# Mutating a nanobody against a Cd(II)/Pb(II)-responsive regulator

The target was the Cd(II)/Pb(II)-responsive transcriptional regulator from Comamonadaceae.

Target sequence: MKIGELAKLAGCTVEVVRFYESERILPPPQRQENGYRFYQNDHLQRLAFVRRCRDLDMSLKDIARLLEFADDPQSRCDEVNTLVDEQIQKVQIKLNEIKTLQTQLKNLRRQCNGETLECRILQELSHALVKA

Starting nanobody, numbered sequentially along the chain: QVQLQESGGGLVQAGGSLRLSCTASGRTSSLINMGWFRQAPGKDREFVAAINLYEPITDNAGSVKGRFTISRDNAKNTVYLQMNSLKPEDTAVYYCAASRGFSFSDESKYVYWGQGTQVTVSS

Co-folded model of the target and the binder:
């Protein structure tokens, strides 16, 4: 298939496909006799896997390690388990940050009923957005 | 520790149909692809078709495209190969195989293999 069809089926842009190829996340396509790039269903299933890992907020570095294990039929699962445990911890940290943000938004909402020309929510958001 | 069990092979006349089944058992959660390879007498084993177990993505060898259809039933851990318009050239031992990788047709990526089932197409 051509790169445009691959990108459409994978739910990403041609630019993303090119980027993953340059980062060696995707193997290079075959060249047809006319010089056109030809992508296979192997590329599509690999992109589908990468997309799922990105939805889990995994870095490209970690995705590349997972792909190395998947590409080697002799590989052991111990390092995959470690990667998943690390990702669970990263997600837990983000969950806590989101909970904190939710609390901050609830507090801001309680400060303004919309009856004045001066909005305290906008004033507080300027201060909250500076917080790391 | 995955075991693969094929069924559905047999003798059929040219132009006929057969449906092969392969059931996976054991620790199947690590599998990404299941598929079929075949080996005719005196020839190398060759790719026939494979299916991704999580996405609606398949691949077929050019020689069987349009005649063979691979499908799956995840509730039964089973993959099916519907073989239509069979030719004497399709005569071979058909092997079910399973892979943890993202290559459909590369035999070296398949870690688990069934014992094979004979398909014979008479003229």
């Amino acid at each position: 298939m051509k790169i445009g069809e691959l990108a459409k089926l994978a739910g990403c842009t041609v630019e993303v496909v090119r980027f993953y190829e340059s980062e060696r996340i995707l193997p290079p396509p075959q060249r047809q006799e006319n010089g056109y790039r030809f992508y296979q269903n192997d590329h599509l299933q690999r992109l589908a896997f990468v997309r799922r890992c990105r939805d889990l907020d995994m870095s490209l570095k970690d995705i590349a390690r997972l792909l190395e294990f998947a590409d080697d039929p002799q590989s052991r699962c111990d390092e995959v388990n470690t990667l998943v445990d690390e990702q669970i911890q990263k997600v837990q940290i983000k969950l806590n940050e989101i909970k904190t943000l939710q609390t901050q938004l609830k507090n801001l909402r309680r400060q303004c009923n919309g009856e004045t020309l001066e909005c305290r929510i906008l004033q507080e958001l300027s201060h909250a957005l500076v917080k790391a | 520790q995955v075991q693969l069990q094929e069924s559905g092979g047999g003798l059929v006349q040219a132009g006929g149909s057969l449906r092969l089944s392969c059931t996976a058992s054991g620790r199947t959660s690590s599998l990404i692809n299941m598929g079929w390879f075949r080996q005719a007498p005196g020839k190398d084993r060759e790719f026939v078709a494979a299916i991704n177990l999580y996405e609606p993505i398949t691949d077929n060898a050019g020689s069987v495209k349009g005649r063979f259809t691979i499908s799956r039933d995840n509730a039964k851990n089973t993959v099916y190969l519907q073989m239509n318009s069979l030719k004497p050239e399709d005569t071979a031992v058909y092997y079910c195989a399973a892979s943890r990788g993202f290559s459909f047709s590369d035999e070296s990526k398949y870690v688990y293999w069934g014992q094979g089932t004979q398909v014979t197409v008479s003229s």

All structures and binding outcomes were computed, and none came from measurement.

## 1. Ser103→Arg/Phe104→Thr

With Ser103→Arg/Phe104→Thr in the nanobody's CDR3, predicted binding fell sharply. Ser103 had hydrogen-bonded to target Asp42, while Phe104 had bonded to it through the backbone and rested against target Asn41, Asp42 and Gln45. The variant could not be placed reliably. Arginine might suit a nearby aspartate, but any attraction apparently failed to offset the losses. The starting design remained the reference, the best design so far.

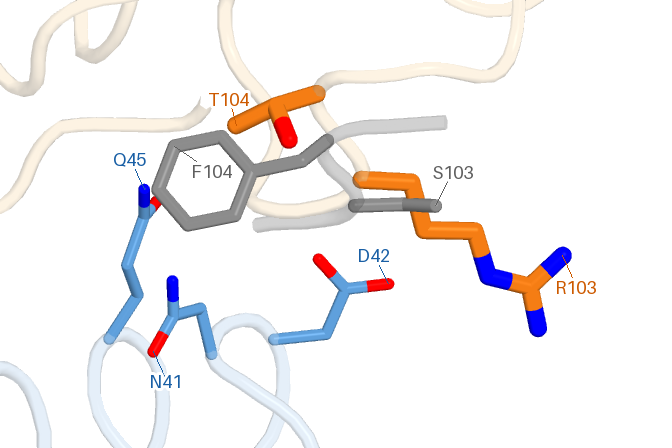
Ser103→Arg/Phe104→Thr near target Asn41, Asp42 and Gln45, with old side chains gray, new ones orange and target residues blue. Dashes in these pictures mark polar contacts in a single prediction; the discussion ignores those that don't recur across predictions.

## 2. Ile57→His/Thr58→His

Ile57→His/Thr58→His left the modelled hold on the target far looser than the reference's. In CDR2, Ile57 had nestled against target Asn41, Leu44 and Gln45, and Thr58 had made a backbone hydrogen bond to that asparagine. No dependable binding geometry emerged, perhaps because two polar rings fitted this helical surface poorly.

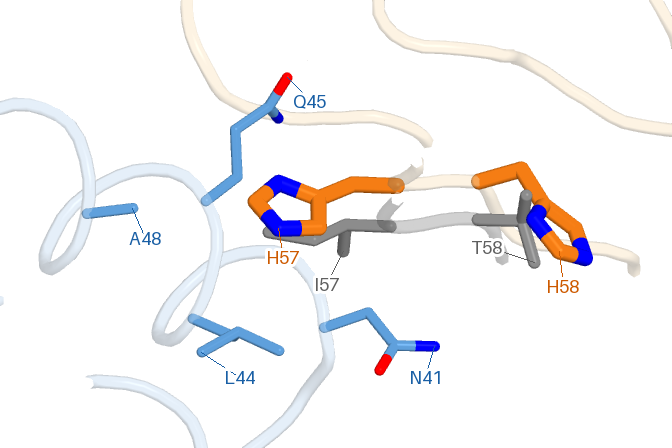
Ile57→His/Thr58→His with target Asn41, Leu44, Gln45 and Ala48.

## 3. Asn33→Pro/Phe104→Trp

Asn33→Pro/Phe104→Trp was expected to weaken binding greatly. Proline could not reproduce the hydrogen bond from Asn33, in CDR1, to target Gln45, and tryptophan needed more room than Phe104 beside the same glutamine. Either change could have accounted for the variant's uncertain placement.

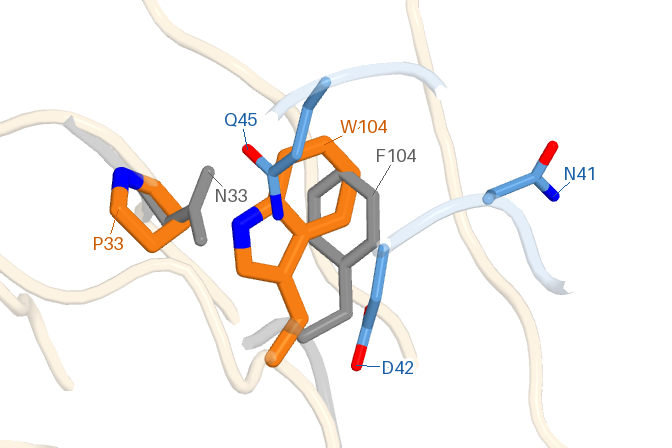
Asn33→Pro/Phe104→Trp laid onto the reference pose, near target Asn41, Asp42 and Gln45.

## 4. Phe102→Val/Lys109→Tyr

The nanobody carrying Phe102→Val/Lys109→Tyr fell far short of the reference in predicted binding. In CDR3, Phe102 had sat among target Gln45, Arg46, Phe49, Leu67 and Ala70, while Lys109 had hydrogen-bonded to the backbone of target Asp71. The new contacts were unresolved, but valine was probably too small to fill the ring's space.

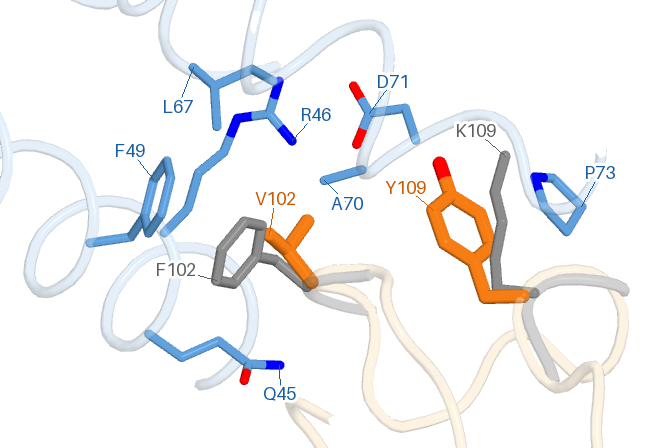
Phe102→Val/Lys109→Tyr overlaid on the reference pose, with target Phe49, Leu67, Ala70 and Asp71.

## 5. Lys109→Gly/Val111→Ile

The Lys109→Gly/Val111→Ile variant's affinity was estimated to be lower than the reference's. Gly109 gave up the hydrogen bond to target Asp71 and made no lasting contact, whereas Ile111, also in CDR3, leaned on target Pro73 as valine had. Nanobody Phe104 also stopped packing against target Asp42. Glycine may have removed an anchor and loosened the loop, although it was not tested alone.

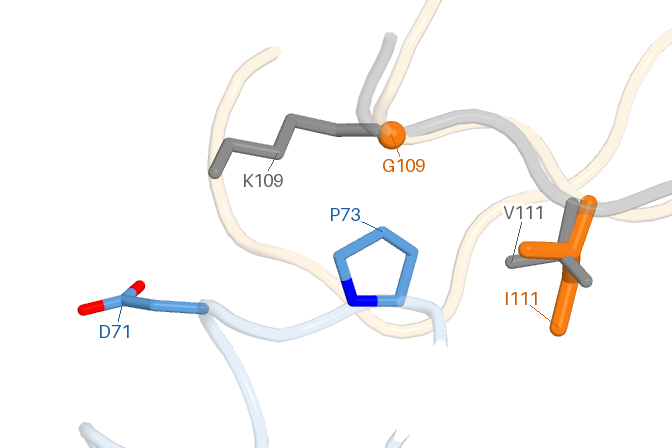
Lys109→Gly/Val111→Ile beside target Asp71 and Pro73.

## 6. Ser103→Lys/Lys109→Met

With Ser103→Lys/Lys109→Met, predicted binding went up. Lys103 lost serine's hydrogen bond and only grazed target Asp42 and Gln45. Met109 exchanged lysine's hydrogen bond for packing against target Asp71 and Pro73. A flexible, nonpolar side chain plausibly suited the proline ring, though the two mutations' effects could not be separated. Both were carried forward in the new reference.

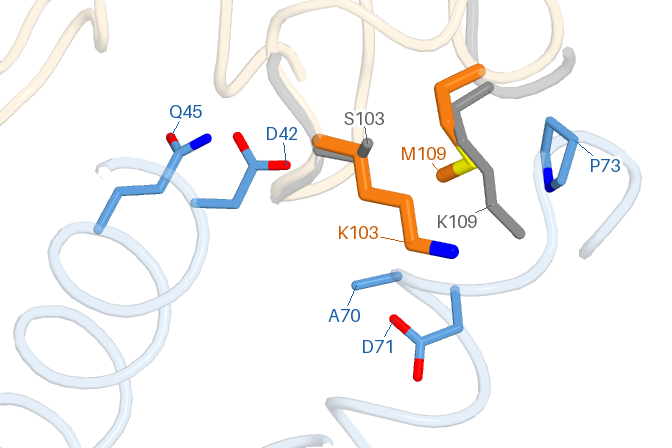
Ser103→Lys/Lys109→Met with target Asp42, Gln45, Asp71 and Pro73.

## 7. Asn33→Arg/Asn52→Glu

Asn33→Arg/Asn52→Glu made the computed grip much looser than the reference's. Both asparagines, in CDR1 and CDR2 respectively, had hydrogen-bonded to target Gln45. The variant found no convincing position, suggesting that longer, charged side chains could not preserve that compact arrangement.

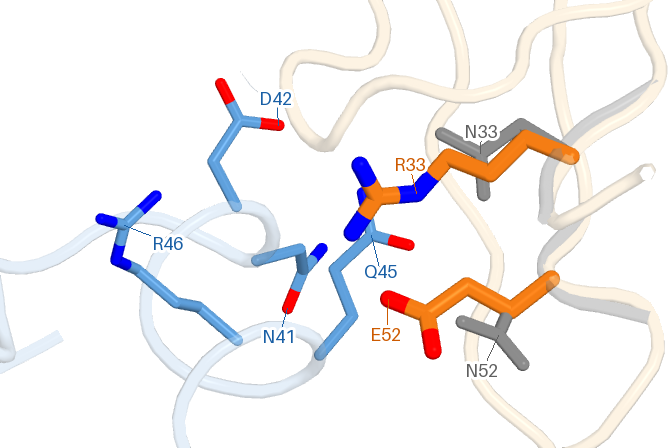
Asn33→Arg/Asn52→Glu superimposed on the reference pose, near target Asn41, Asp42, Gln45 and Arg46.

## 8. Thr58→Leu/Phe102→Trp

Thr58→Leu/Phe102→Trp was expected to impair binding severely. Thr58 had bonded to target Asn41 through the backbone, which leucine could in principle also do. Tryptophan kept position 102 aromatic but may have crowded the space between target Arg46 and Leu67. The modelled complex was too uncertain to confirm this.

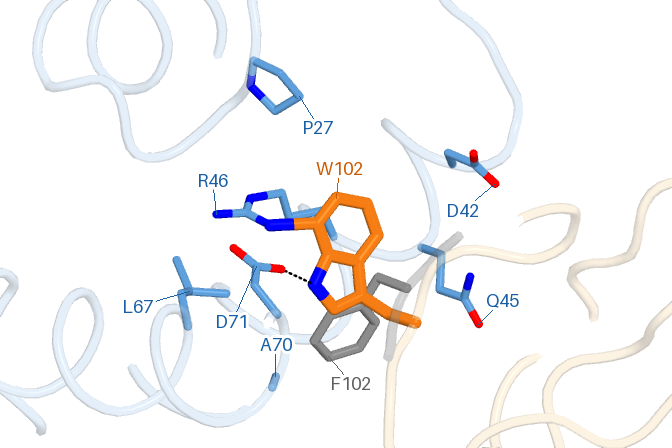
Phe102→Trp among target Gln45, Arg46, Leu67 and Ala70.

## 9. Thr58→Arg/Asp59→Gly

Carrying Thr58→Arg/Asp59→Gly, the nanobody was predicted to underperform the reference by a wide margin. Asp59, in CDR2, had lain close to the like charge of target Asp42, so removing it might have eased repulsion. Yet no trustworthy pose resulted. Arginine's bulk or glycine's flexibility may have disturbed the backbone bond from position 58 to target Asn41.

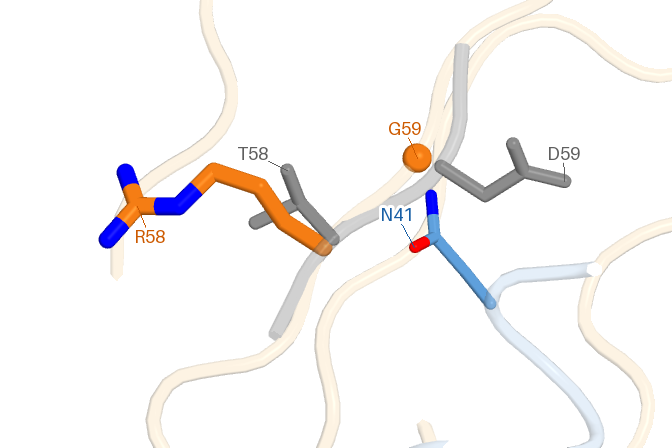
Thr58→Arg/Asp59→Gly laid onto the reference pose beside target Asn41.

## 10. Phe102→Ser/Phe104→Arg

The estimated affinity of the Phe102→Ser/Phe104→Arg variant was far below the reference's. Both CDR3 rings had pressed against target Gln45, with Phe102 also reaching the target's hydrophobic Phe49 and Leu67. A small polar residue and a charged one presumably could not replace that packing, and the binding orientation became unclear.

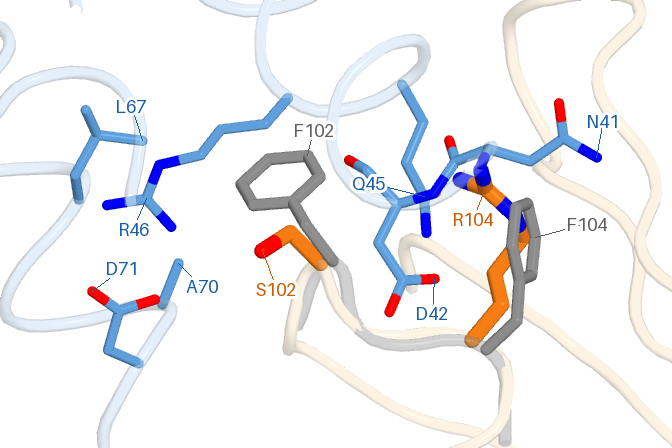
Phe102→Ser/Phe104→Arg overlaid on the reference pose, with target Asn41, Gln45, Arg46 and Leu67.

## 11. Ser30→Leu/Tyr54→Leu

With Ser30→Leu/Tyr54→Leu, predicted binding rose. Ser30, in CDR1, had made no persistent contact, but Leu30 settled against target Phe69 and Cys77. In CDR2, Tyr54's packing against target Arg52 gave way to a backbone hydrogen bond from Leu54. Nanobody Arg100 also gained contact with target Phe69. Covering this hydrophobic patch likely helped, though neither mutation was isolated. This variant became the reference.

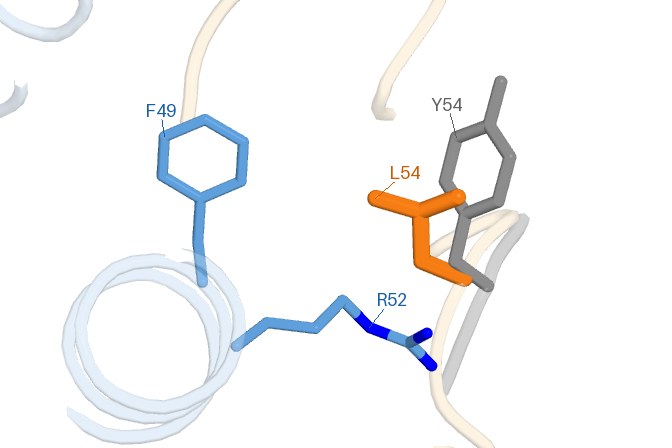
Tyr54→Leu beside target Phe49 and Arg52.

## 12. Leu54→Ile/Gly101→Ser

Leu54→Ile/Gly101→Ser loosened the modelled hold relative to the reference. Ile54 lay against target Arg52 without leucine's backbone bond. Ser101, in CDR3, brushed target Gln45 as well as Ala70, which glycine had already skimmed. Nanobody Asp59 gained a hydrogen bond to target Asn41, but nanobody Asn33 lost its bond to target Gln45. The losses seemingly outweighed the gain.

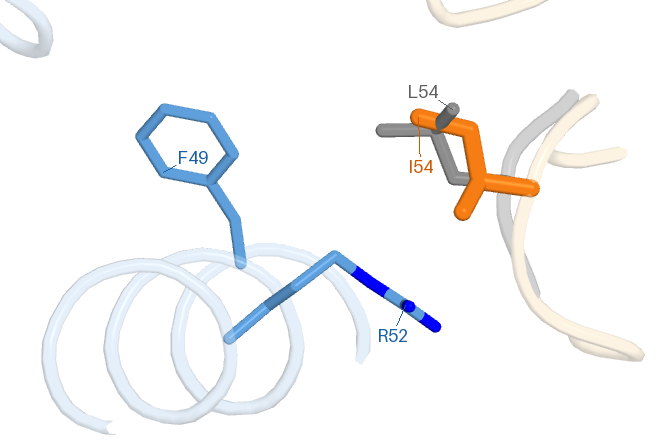
Leu54→Ile beside target Phe49 and Arg52.

## 13. Phe102→His/Met109→Leu

Phe102→His/Met109→Leu was expected to weaken binding drastically. Histidine offered a smaller, more polar ring where Phe102 had met target Phe49 and Leu67, and branched leucine may have lacked methionine's reach toward target Asp71 and Pro73. Without a reliable model of the complex, both explanations remained tentative.

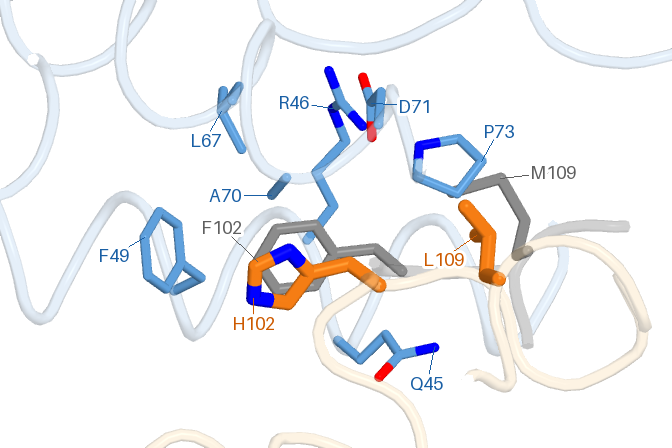
Phe102→His/Met109→Leu with target Phe49, Leu67, Asp71 and Pro73.

## 14. Asn33→Arg/Arg100→Lys

The nanobody bearing Asn33→Arg/Arg100→Lys trailed far behind the reference in computed binding. Arg100, in CDR3, had touched target Phe69 and hydrogen-bonded to the backbone of the target's loop at Pro73 and Ser75. Lysine kept the charge but lacked arginine's broad, forked tip. Replacing Asn33, partner of target Gln45, could equally have explained why the variant had no clear placement.

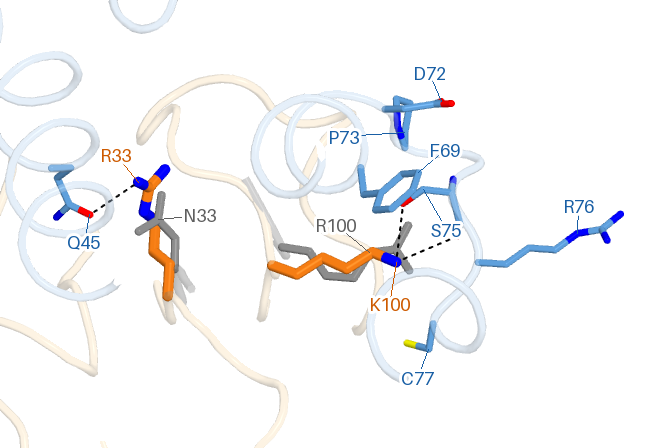
Asn33→Arg/Arg100→Lys with target Gln45, Phe69, Pro73 and Ser75.

## 15. Glu55→Asp/Arg100→Phe

The Glu55→Asp/Arg100→Phe variant's affinity was estimated to be much lower than the reference's. Glu55, in CDR2, had lain against target Ala48 and formed a salt bridge with target Arg52. The new geometry was ill defined, but aspartate may have been too short, and phenylalanine's side chain could donate no hydrogen bonds to the target's loop.

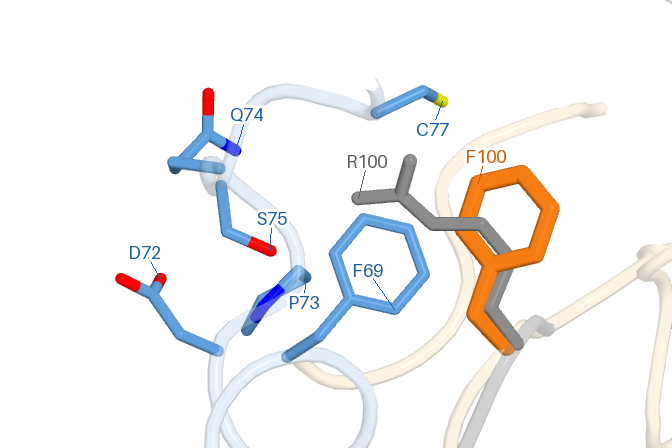
Arg100→Phe superimposed on the reference pose, near target Phe69, Pro73 and Ser75.

## 16. Leu54→Asn/Arg100→Tyr

With Leu54→Asn/Arg100→Tyr, predicted binding dropped steeply. Tyrosine's single hydroxyl was unlikely to bridge target Pro73 and Ser75 as arginine had, and Asn54 may have shifted the backbone that bonded to target Arg52. No credible arrangement emerged to distinguish these possibilities.

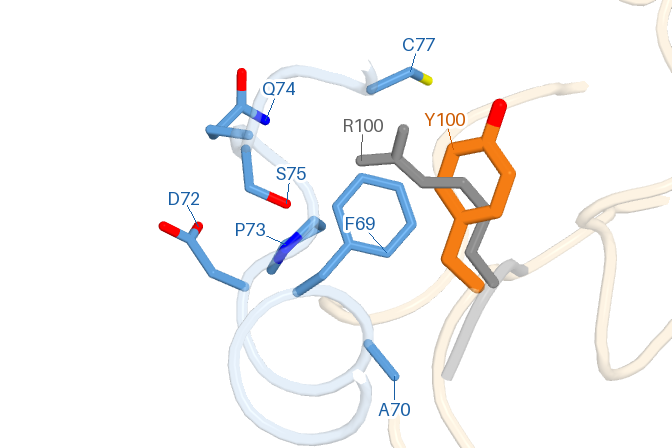
Arg100→Tyr laid onto the reference pose, near target Phe69, Pro73 and Ser75.

## 17. Gly101→Ile/Phe104→Tyr

Gly101→Ile/Phe104→Tyr left the predicted grip far weaker than the reference's. Isoleucine added bulk where glycine had just reached target Ala70, and tyrosine added a hydroxyl to the ring beside target Asn41 and Gln45. The variant could not be positioned with confidence, possibly because crowding displaced CDR3.

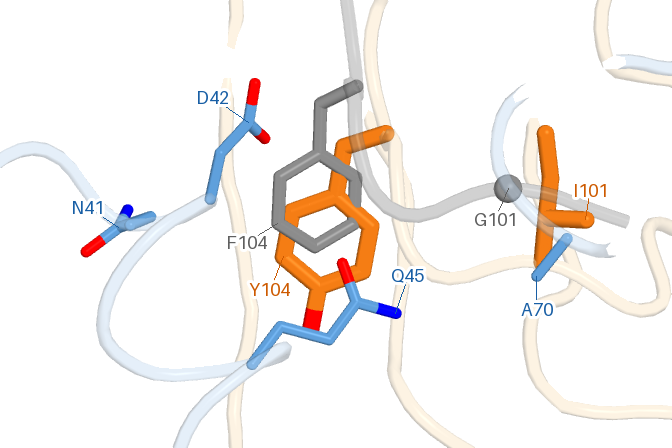
Gly101→Ile/Phe104→Tyr overlaid on the reference pose, with target Asn41, Asp42, Gln45 and Ala70.

## What the predictions favored

The best design was variant 11, which carried Ser30→Leu/Tyr54→Leu/Ser103→Lys/Lys109→Met. It was predicted to bind far better than the starting nanobody, and its interface was modelled with moderate confidence.

Final sequence: QVQLQESGGGLVQAGGSLRLSCTASGRTSLLINMGWFRQAPGKDREFVAAINLLEPITDNAGSVKGRFTISRDNAKNTVYLQMNSLKPEDTAVYYCAASRGFKFSDESMYVYWGQGTQVTVSS

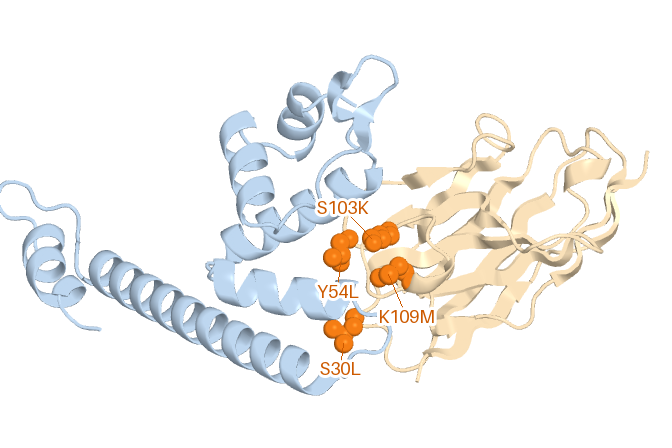
The final complex, with the target pale blue, the nanobody pale orange and mutated side chains as orange spheres.

Because mutations came in pairs, preferences at single positions remained inferences. The predictions favored phenylalanines at nanobody positions 102 and 104, and isoleucine at 57, against the target's helices. Short, neutral asparagines at 33 and 52 suited target Gln45, Glu55 complemented target Arg52, and Arg100 held the backbone of the target's loop. Backbone hydrogen bonds from nanobody Leu54 and Thr58 added support.

Both gains came with new nonpolar packing: nanobody Leu30 against target Phe69 and Cys77, and nanobody Met109 against target Asp71 and Pro73. The predictions disfavored variants that resized either phenylalanine or made it more polar, replaced Arg100 or the asparagines, altered positions 57 to 59, enlarged Gly101 or stripped the side chain from 109. Overall, they favored preserving the central contacts and adding hydrophobic side chains around the edges.